A nanobody against a HicB family antitoxin

The target is a bacterial HicB family antitoxin from a type II toxin-antitoxin system.

Target sequence: MILDIIVKKTDDGFTAEIPSLKGCESWAHDEETVLDKILEIASFYLKIDTLKKLKLDKARVSKNKSVYKLVVEKEFL

Starting nanobody: QVQLVESGGGLVQAEGSLRLSCLVSGDTSGAESVGWYRQAPGKQREFVARITKIGVEIYADSVRGRFTISKDNSKKTLYLQMGSLQPEDTAVYYCRLRLDDIYWGQGTQVTVSS

The predicted pose of the binder on its target:
């Protein structure tokens, strides 16, 4: 399963969302922090307590927007 | 205090493999993430891979499928297994820990000959 994480730079920080997970969004002052927050929220939505095999690939889309591909292996679902 | 010591760098031919190690010492309970960055001559330090607090592995697009990050908590060691190495992977590789502050190791040189 592959989910999109959309990270946008704003005037005062960064927002992150996972469009396929309703209401899965977060904000932080820096990109590393907002990404960590959204991954923690996603693990709660997906009910994953141990995430040894989750992988995230960064793909740069534009100056103020990054798209990450969150890969969730079936054996953890 | 927290210290990070990298090892395992060296000279390797293109398409070769190396395994980097980062020995972490000190009290790191509550660490948020641990990972690898690299810096080629004349370039900015760039992200390579990290493991988040909840265990998610994050890779730069340029190394996906070739590099694998892992850690062994019993040995307090972070690893970077590097495969299919190319000359553009030549850089000083730094271990990085995010806790209450950001901690860096001294770096280990990786040189990939064509």
């Amino acid at each position: 399963m592959i989910l999109d994480i959309i990270v946008k730079k704003t005037d005062d920080g960064f927002t992150a969302e996972i469009p396929s997970l309703k209401g899965c969004e977060s904000w932080a002052h820096d990109e590393e922090t907002v990404l960590d927050k959204i991954l923690e929220i996603a693990s709660f939505y997906l009910k994953i307590d141990t995430l040894k095999k989750l992988k995230l690939d960064k793909a740069r889309v534009s100056k103020n927007k990054s798209v990450y591909k969150l890969v969730v292996e079936k054996e953890f679902l | 205090q927290v210290q990070l010591v990298e090892s395992g760098g060296g000279l390797v031919q293109a398409e070769g493999s190396l395994r980097l190690s980062c020995l972490v010492s000190g009290d790191t309970s509550g660490a948020e993430s641990v990972g690898w960055y690299r810096q080629a001559p004349g370039k900015q330090r760039e992200f390579v891979a990290r493991i988040t607090k909840i265990g998610v592995e994050i890779y730069a697009d340029s190394v996906r499928g070739r590099f694998t990050i892992s850690k062994d908590n019993s040995k307090k060691t972070l690893y970077l297994q590097m495969g299919s190495l190319q000359p553009e992977d030549t850089a000083v590789y730094y271990c990085r820990l995010r806790l209450d502050d950001i901690y860096w190791g001294q770096g280990t040189q990786v040189t990939v000959s064509s």

The structures and effects described here all come from computer models, and none has been checked in the laboratory.

We begin with Y59→R in the nanobody's CDR2, numbering each chain sequentially. The template, meaning the best design so far, is the starting nanobody. It has no reliable placement on the target, so we cannot say what Y59 touches. The substitution is predicted to leave binding essentially unchanged. R59 is modelled with backbone hydrogen bonds to the target's L56 and K58 and a salt bridge to its D57, but these bring no overall gain, and we keep the template.

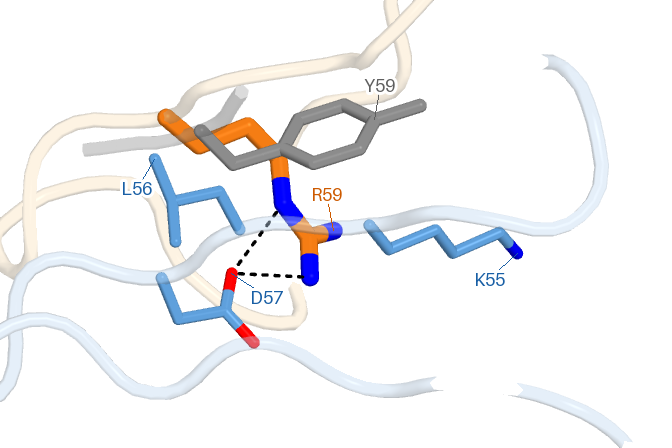
Y59→R near target K55, L56 and D57, with the old side chain gray, the new one orange and target residues blue. In every panel, a dashed line is a polar contact in that particular model; only those that persist from model to model count as bonds in the text.

The second trial is R50→T/T52→R/R96→Y, at two CDR2 positions and one in CDR3, again with no dependable contacts to start from. This combination is computed to be unfavorable. The variant also lacks a settled position, so the contacts offer no explanation, and it is dropped.

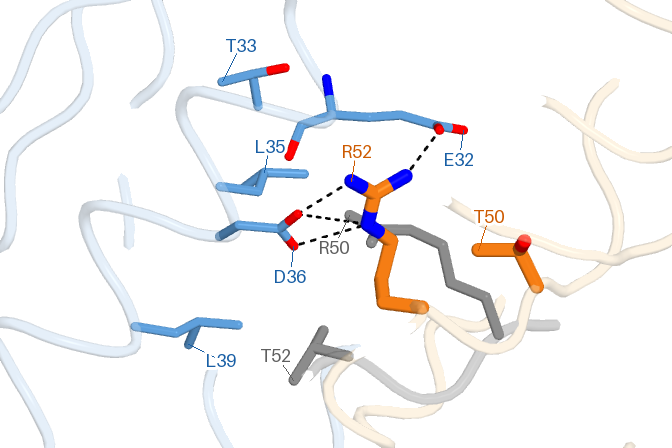
R50→T and T52→R with target E32, T33, L35, D36 and L39.

Next comes I54→K/G55→E/Y59→Q, all in CDR2, where the old residues still have no known partners. The prediction is a large improvement in binding, and this becomes the template. K54 now rests against the target's L51. E55 lies along target K52, forms a salt bridge with it, and makes a backbone hydrogen bond to target K53. Q59 joins backbones with target L56 and K58 and also hydrogen bonds to D57. Together they probably help align CDR2 with a strand of the target, though we cannot credit any one substitution.

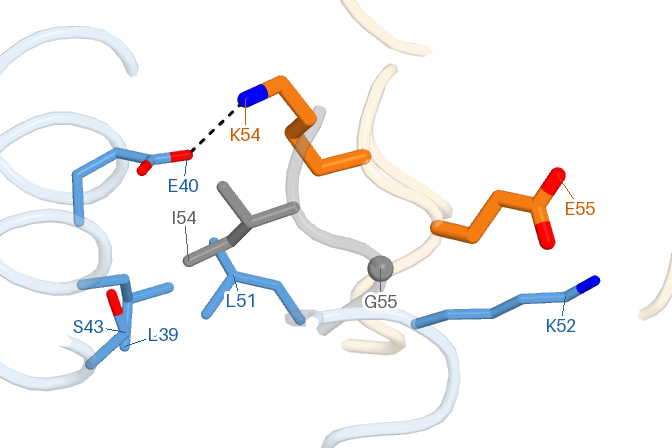
I54→K and G55→E with target L39, E40, S43, L51 and K52.

In the fourth trial we have V56→I/R96→W/R98→Y. The nanobody's V56 sits among the target's L39, L51 and L54. In CDR3, R96 forms a salt bridge with target E32, while R98 lies against that glutamate and pairs with both it and D30. The set is computed to be strongly unfavorable, and the model no longer places the nanobody reliably. Aromatic rings cannot replace the arginines' charge, and isoleucine may crowd the leucines; either could be responsible.

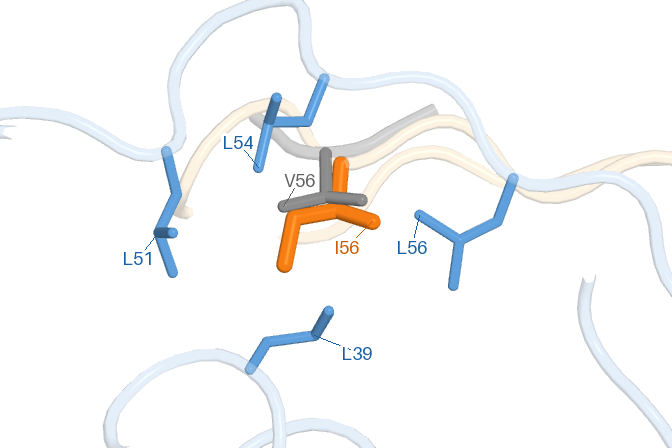
V56→I with target L39, L51, L54 and L56, the variant superimposed on the earlier design's pose.

Now take V56→Y alone, changing the valine that nestles among those three target leucines. Binding is predicted to be greatly impaired, with no well-defined complex remaining. The likely reason is size: a hollow that suits a small hydrophobic side chain may have no room for a ring and its hydroxyl.

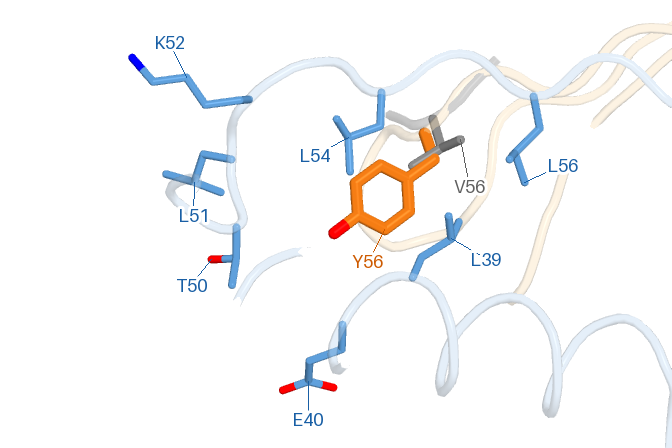
V56→Y with target L39, E40, T50, L51, K52, L54 and L56.

The sixth trial combines K54→R/V56→I/R98→S. In the template, K54 touches target L51, V56 meets the leucine cluster, and R98 pairs with target D30 and E32. This is computed to be highly unfavorable, and the docking becomes uncertain. Position 54 stays positive, but serine gives up the charge at 98 and isoleucine adds bulk at 56. We cannot separate their effects.

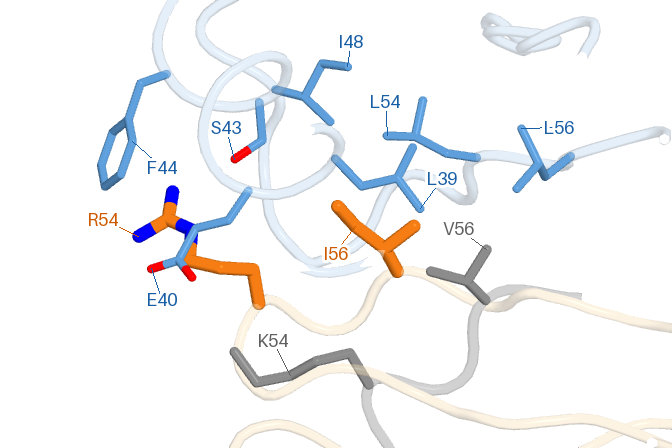
K54→R and V56→I with target L39, E40, S43, F44, I48, L54 and L56.

We turn to T52→K, at a CDR2 threonine that only grazes the target's D36. The substitution is predicted to impair binding severely. The new lysine does form a salt bridge with D36, but its neighbors shift. The nanobody's K54 leaves target L51 for target K52 and takes over the backbone hydrogen bond to target K53 from E55, which now leans on K53 instead of K52. Fitting in the long side chain seems to push the loop out of register, costing more than the salt bridge returns.

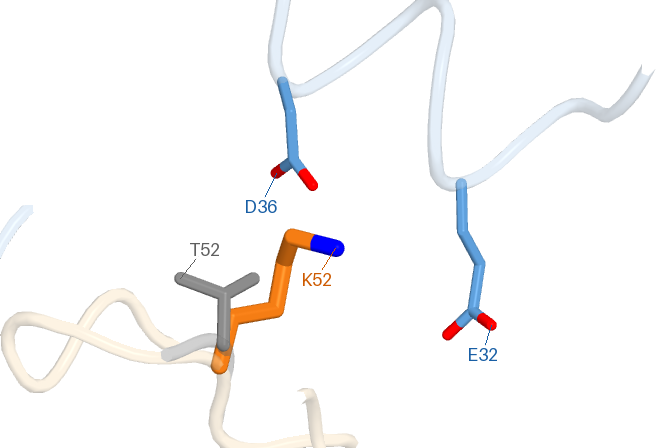
T52→K with target E32 and D36.

In the eighth trial, R98→E changes the arginine that bridges to the target's D30 and E32. The computed effect is very unfavorable, and no dependable arrangement survives. A negative side chain would face two negative partners, so attraction presumably turns into repulsion.

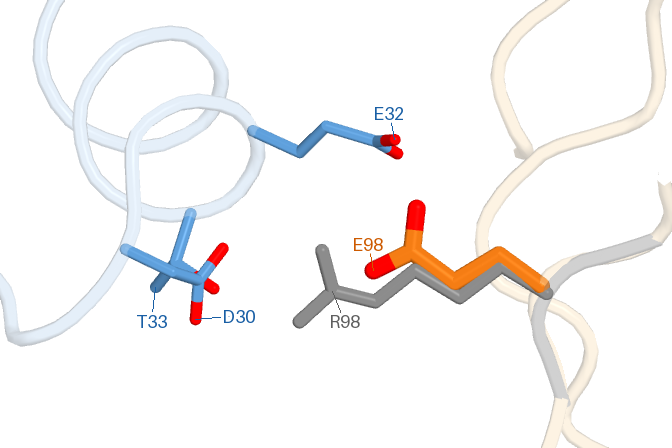
R98→E with target D30, E32 and T33, the variant overlaid on the earlier design's pose.

Then we have S33→G/R50→K/R98→N. All three original residues contact the target's E32: S33 in CDR1 through a hydrogen bond, and R50 and R98 through close packing and salt bridges. Predicted binding is heavily impaired, and the nanobody's position is left unresolved. Glycine has no hydroxyl, asparagine has no charge, and lysine offers fewer hydrogen bonds than arginine, so the network around that glutamate probably weakens on several sides at once.

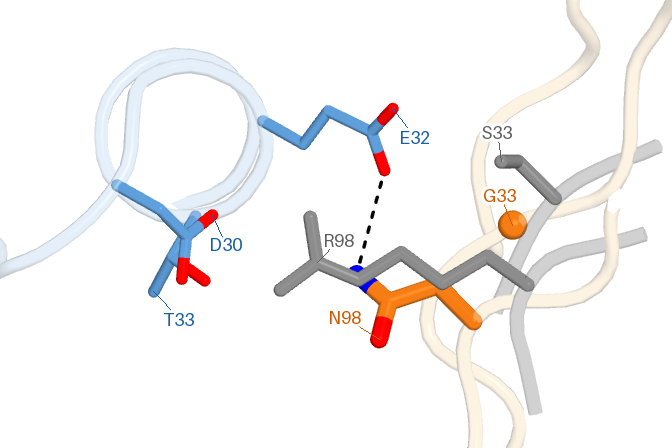
S33→G and R98→N with target D30, E32 and T33.

The tenth trial is K54→L, where the lysine lies against target L51. This is computed to be strongly unfavorable. Leucine still touches L51, so the contacts alone do not explain the result. One possibility is that lysine's positive charge matters beside the acidic target helix carrying D36 and E40.

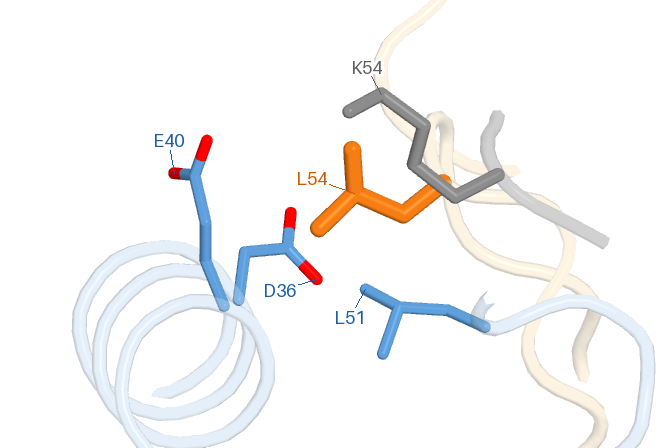
K54→L with target D36, E40 and L51.

Consider next E55→G/Q59→Y/R98→T. Here E55 pairs with target K52 and bonds to the backbone of K53, Q59 bonds to the target's L56, D57 and K58, and R98 holds its two acidic partners. The model predicts that this greatly impairs binding, and it cannot settle on a complex. Two of the substitutions restore starting residues and the third removes a positive charge, so several polar links are probably lost together.

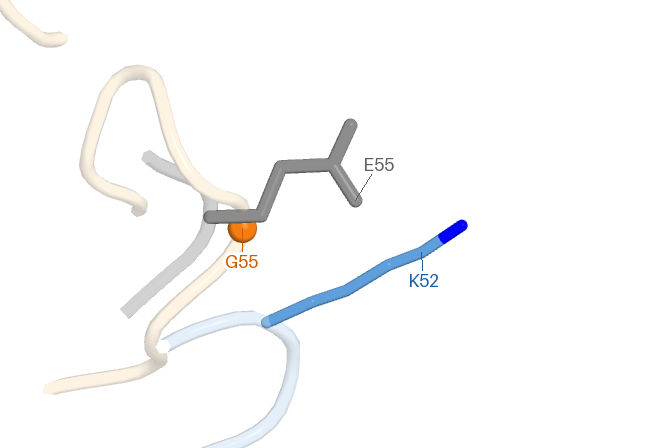
E55→G with target K52, the variant superimposed on the earlier design's pose.

The twelfth trial brings E32→K/K54→I/Q59→Y. This E32 is the nanobody's own, in CDR1, and it sits near the like-charged target D36. K54 contacts target L51, and Q59 runs along the target strand. The combination is computed to be very unfavorable, without a trustworthy placement. Lysine at 32 might be expected to relieve repulsion, but any such benefit is hidden in a variant that also reverts 54 and 59.

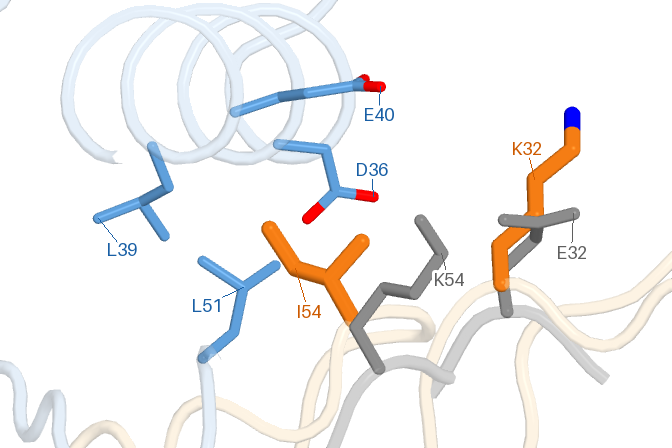
The nanobody's E32→K and K54→I with target D36, L39, E40 and L51.

With V34→I/K54→I/Q59→Y, those same changes beside target L51 and the strand accompany one at a CDR1 valine that has no consistent target contact. A large impairment of binding is predicted, and the docking is again ambiguous. Suspicion falls on the two substitutions shared with the previous trial, although an effect of I34 within the nanobody remains possible.

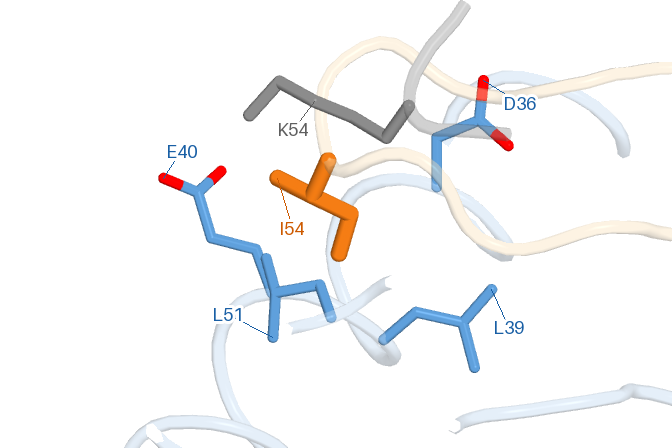
K54→I with target D36, L39, E40 and L51.

The fourteenth trial isolates K54→I, replacing the lysine beside target L51. By itself, it is computed to be strongly unfavorable. Isoleucine contacts target L39 and E40 instead, and the interface rearranges. R50 and R98 gain salt bridges to target D36, and the nanobody's E32 moves clear of that aspartate. However, framework F47 loses target K58, and E55 loses its backbone bond to target K53. Since leucine also fared badly, a purely hydrophobic side chain seems a poor substitute for lysine here.

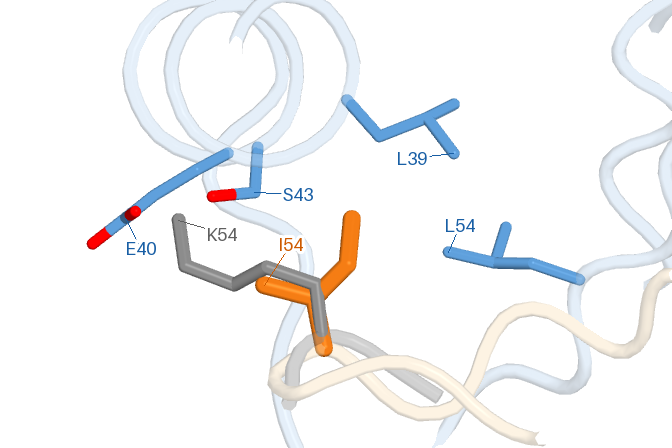
K54→I with target L39, E40, S43 and L54, the old binder overlaid on the new pose.

Next is E57→F in CDR2. The glutamate rests against target K55 and makes backbone hydrogen bonds with target L54 and L56. This substitution is predicted to improve binding, and the variant becomes the template. Phenylalanine keeps both backbone links and lies against target K53 instead. Its ring probably covers the hydrocarbon part of that lysine, a reminder that a charged residue can offer a useful nonpolar surface.

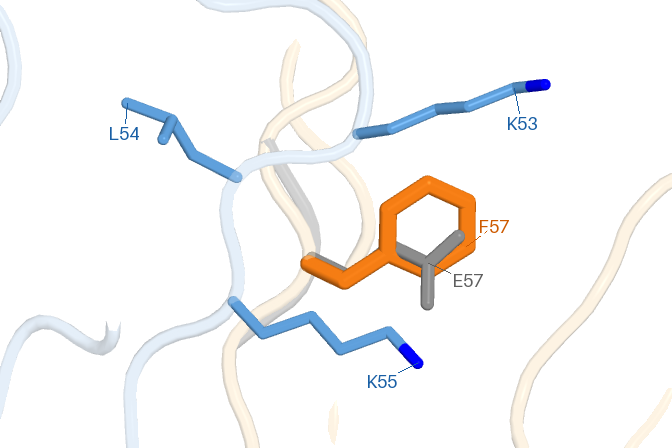
E57→F with target K53, L54 and K55.

The sixteenth trial is Q59→Y alone. The glutamine has backbone bonds to target L56 and K58, plus a hydrogen bond to D57. The change is computed to be unfavorable, so glutamine stays. Tyrosine preserves the backbone pairing and touches target K55, but loses the D57 bond. That bond probably helps, though reaching D57 is evidently not sufficient, since arginine did so in the starting nanobody without a gain.

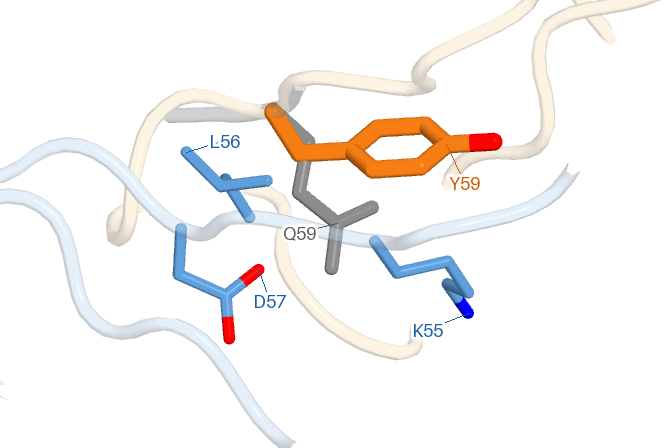
Q59→Y with target K55, L56 and D57.

We move to R50→Y/T52→P/K54→I. R50 presses against target E32 and forms a salt bridge with it, and T52 just brushes target D36. In this template, K54 both touches target L51 and forms a salt bridge with E40. Binding is predicted to be severely impaired, and no reliable complex emerges. Two positive charges disappear opposite an acidic helix, and proline may distort CDR2, but their individual shares are unknown.

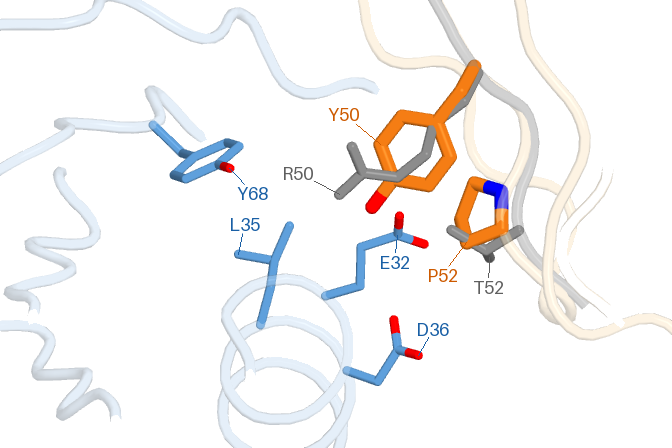
R50→Y and T52→P with target E32, L35, D36 and Y68, the variant superimposed on the earlier design's pose.

The best design carries I54→K/G55→E/E57→F/Y59→Q. It has a confidently modelled interface and is predicted to bind far better than the starting nanobody.

Final sequence: QVQLVESGGGLVQAEGSLRLSCLVSGDTSGAESVGWYRQAPGKQREFVARITKKEVFIQADSVRGRFTISKDNSKKTLYLQMGSLQPEDTAVYYCRLRLDDIYWGQGTQVTVSS

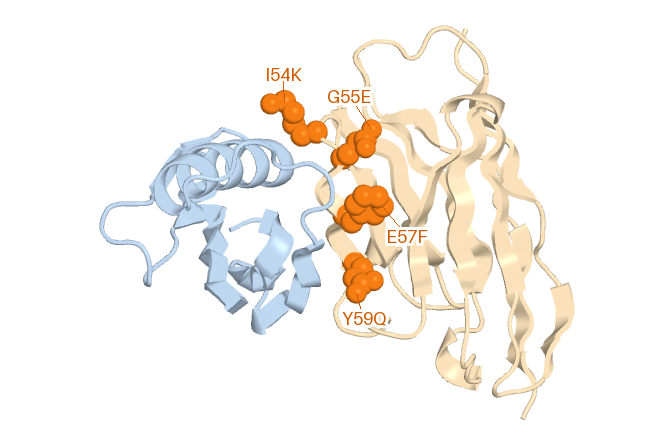
The whole final complex, with the target pale blue, the nanobody pale orange and the side chains that differ from the start as orange spheres.

So what does this target want? The predictions favor a CDR2 that pairs its backbone with the target from K53 to K58, through nanobody positions 55, 57 and 59. Along that stretch they favor glutamate at 55 facing target K52, a small valine at 56 among the leucines, phenylalanine at 57 against target K53, and glutamine at 59 reaching D57. The nanobody's I58 rests on target L56 and Y68, and framework F47, D61 and R64 extend the contact across target D57 to A59, although these four positions were never varied.

Toward the acidic surface, the predictions favor positive charge: lysine at 54 near target E40 and L51, and arginines at 50, 96 and 98 around target E32, supported by the nanobody's S33. Of the arginines, only R98, which also reaches target D30, was changed on its own. The models argue against a negative charge at 98, a bulky ring at 56, leucine or isoleucine at 54, tyrosine at 59 and lysine at 52. An extra salt bridge is no predicted bargain when it comes with CDR2 slipping out of alignment.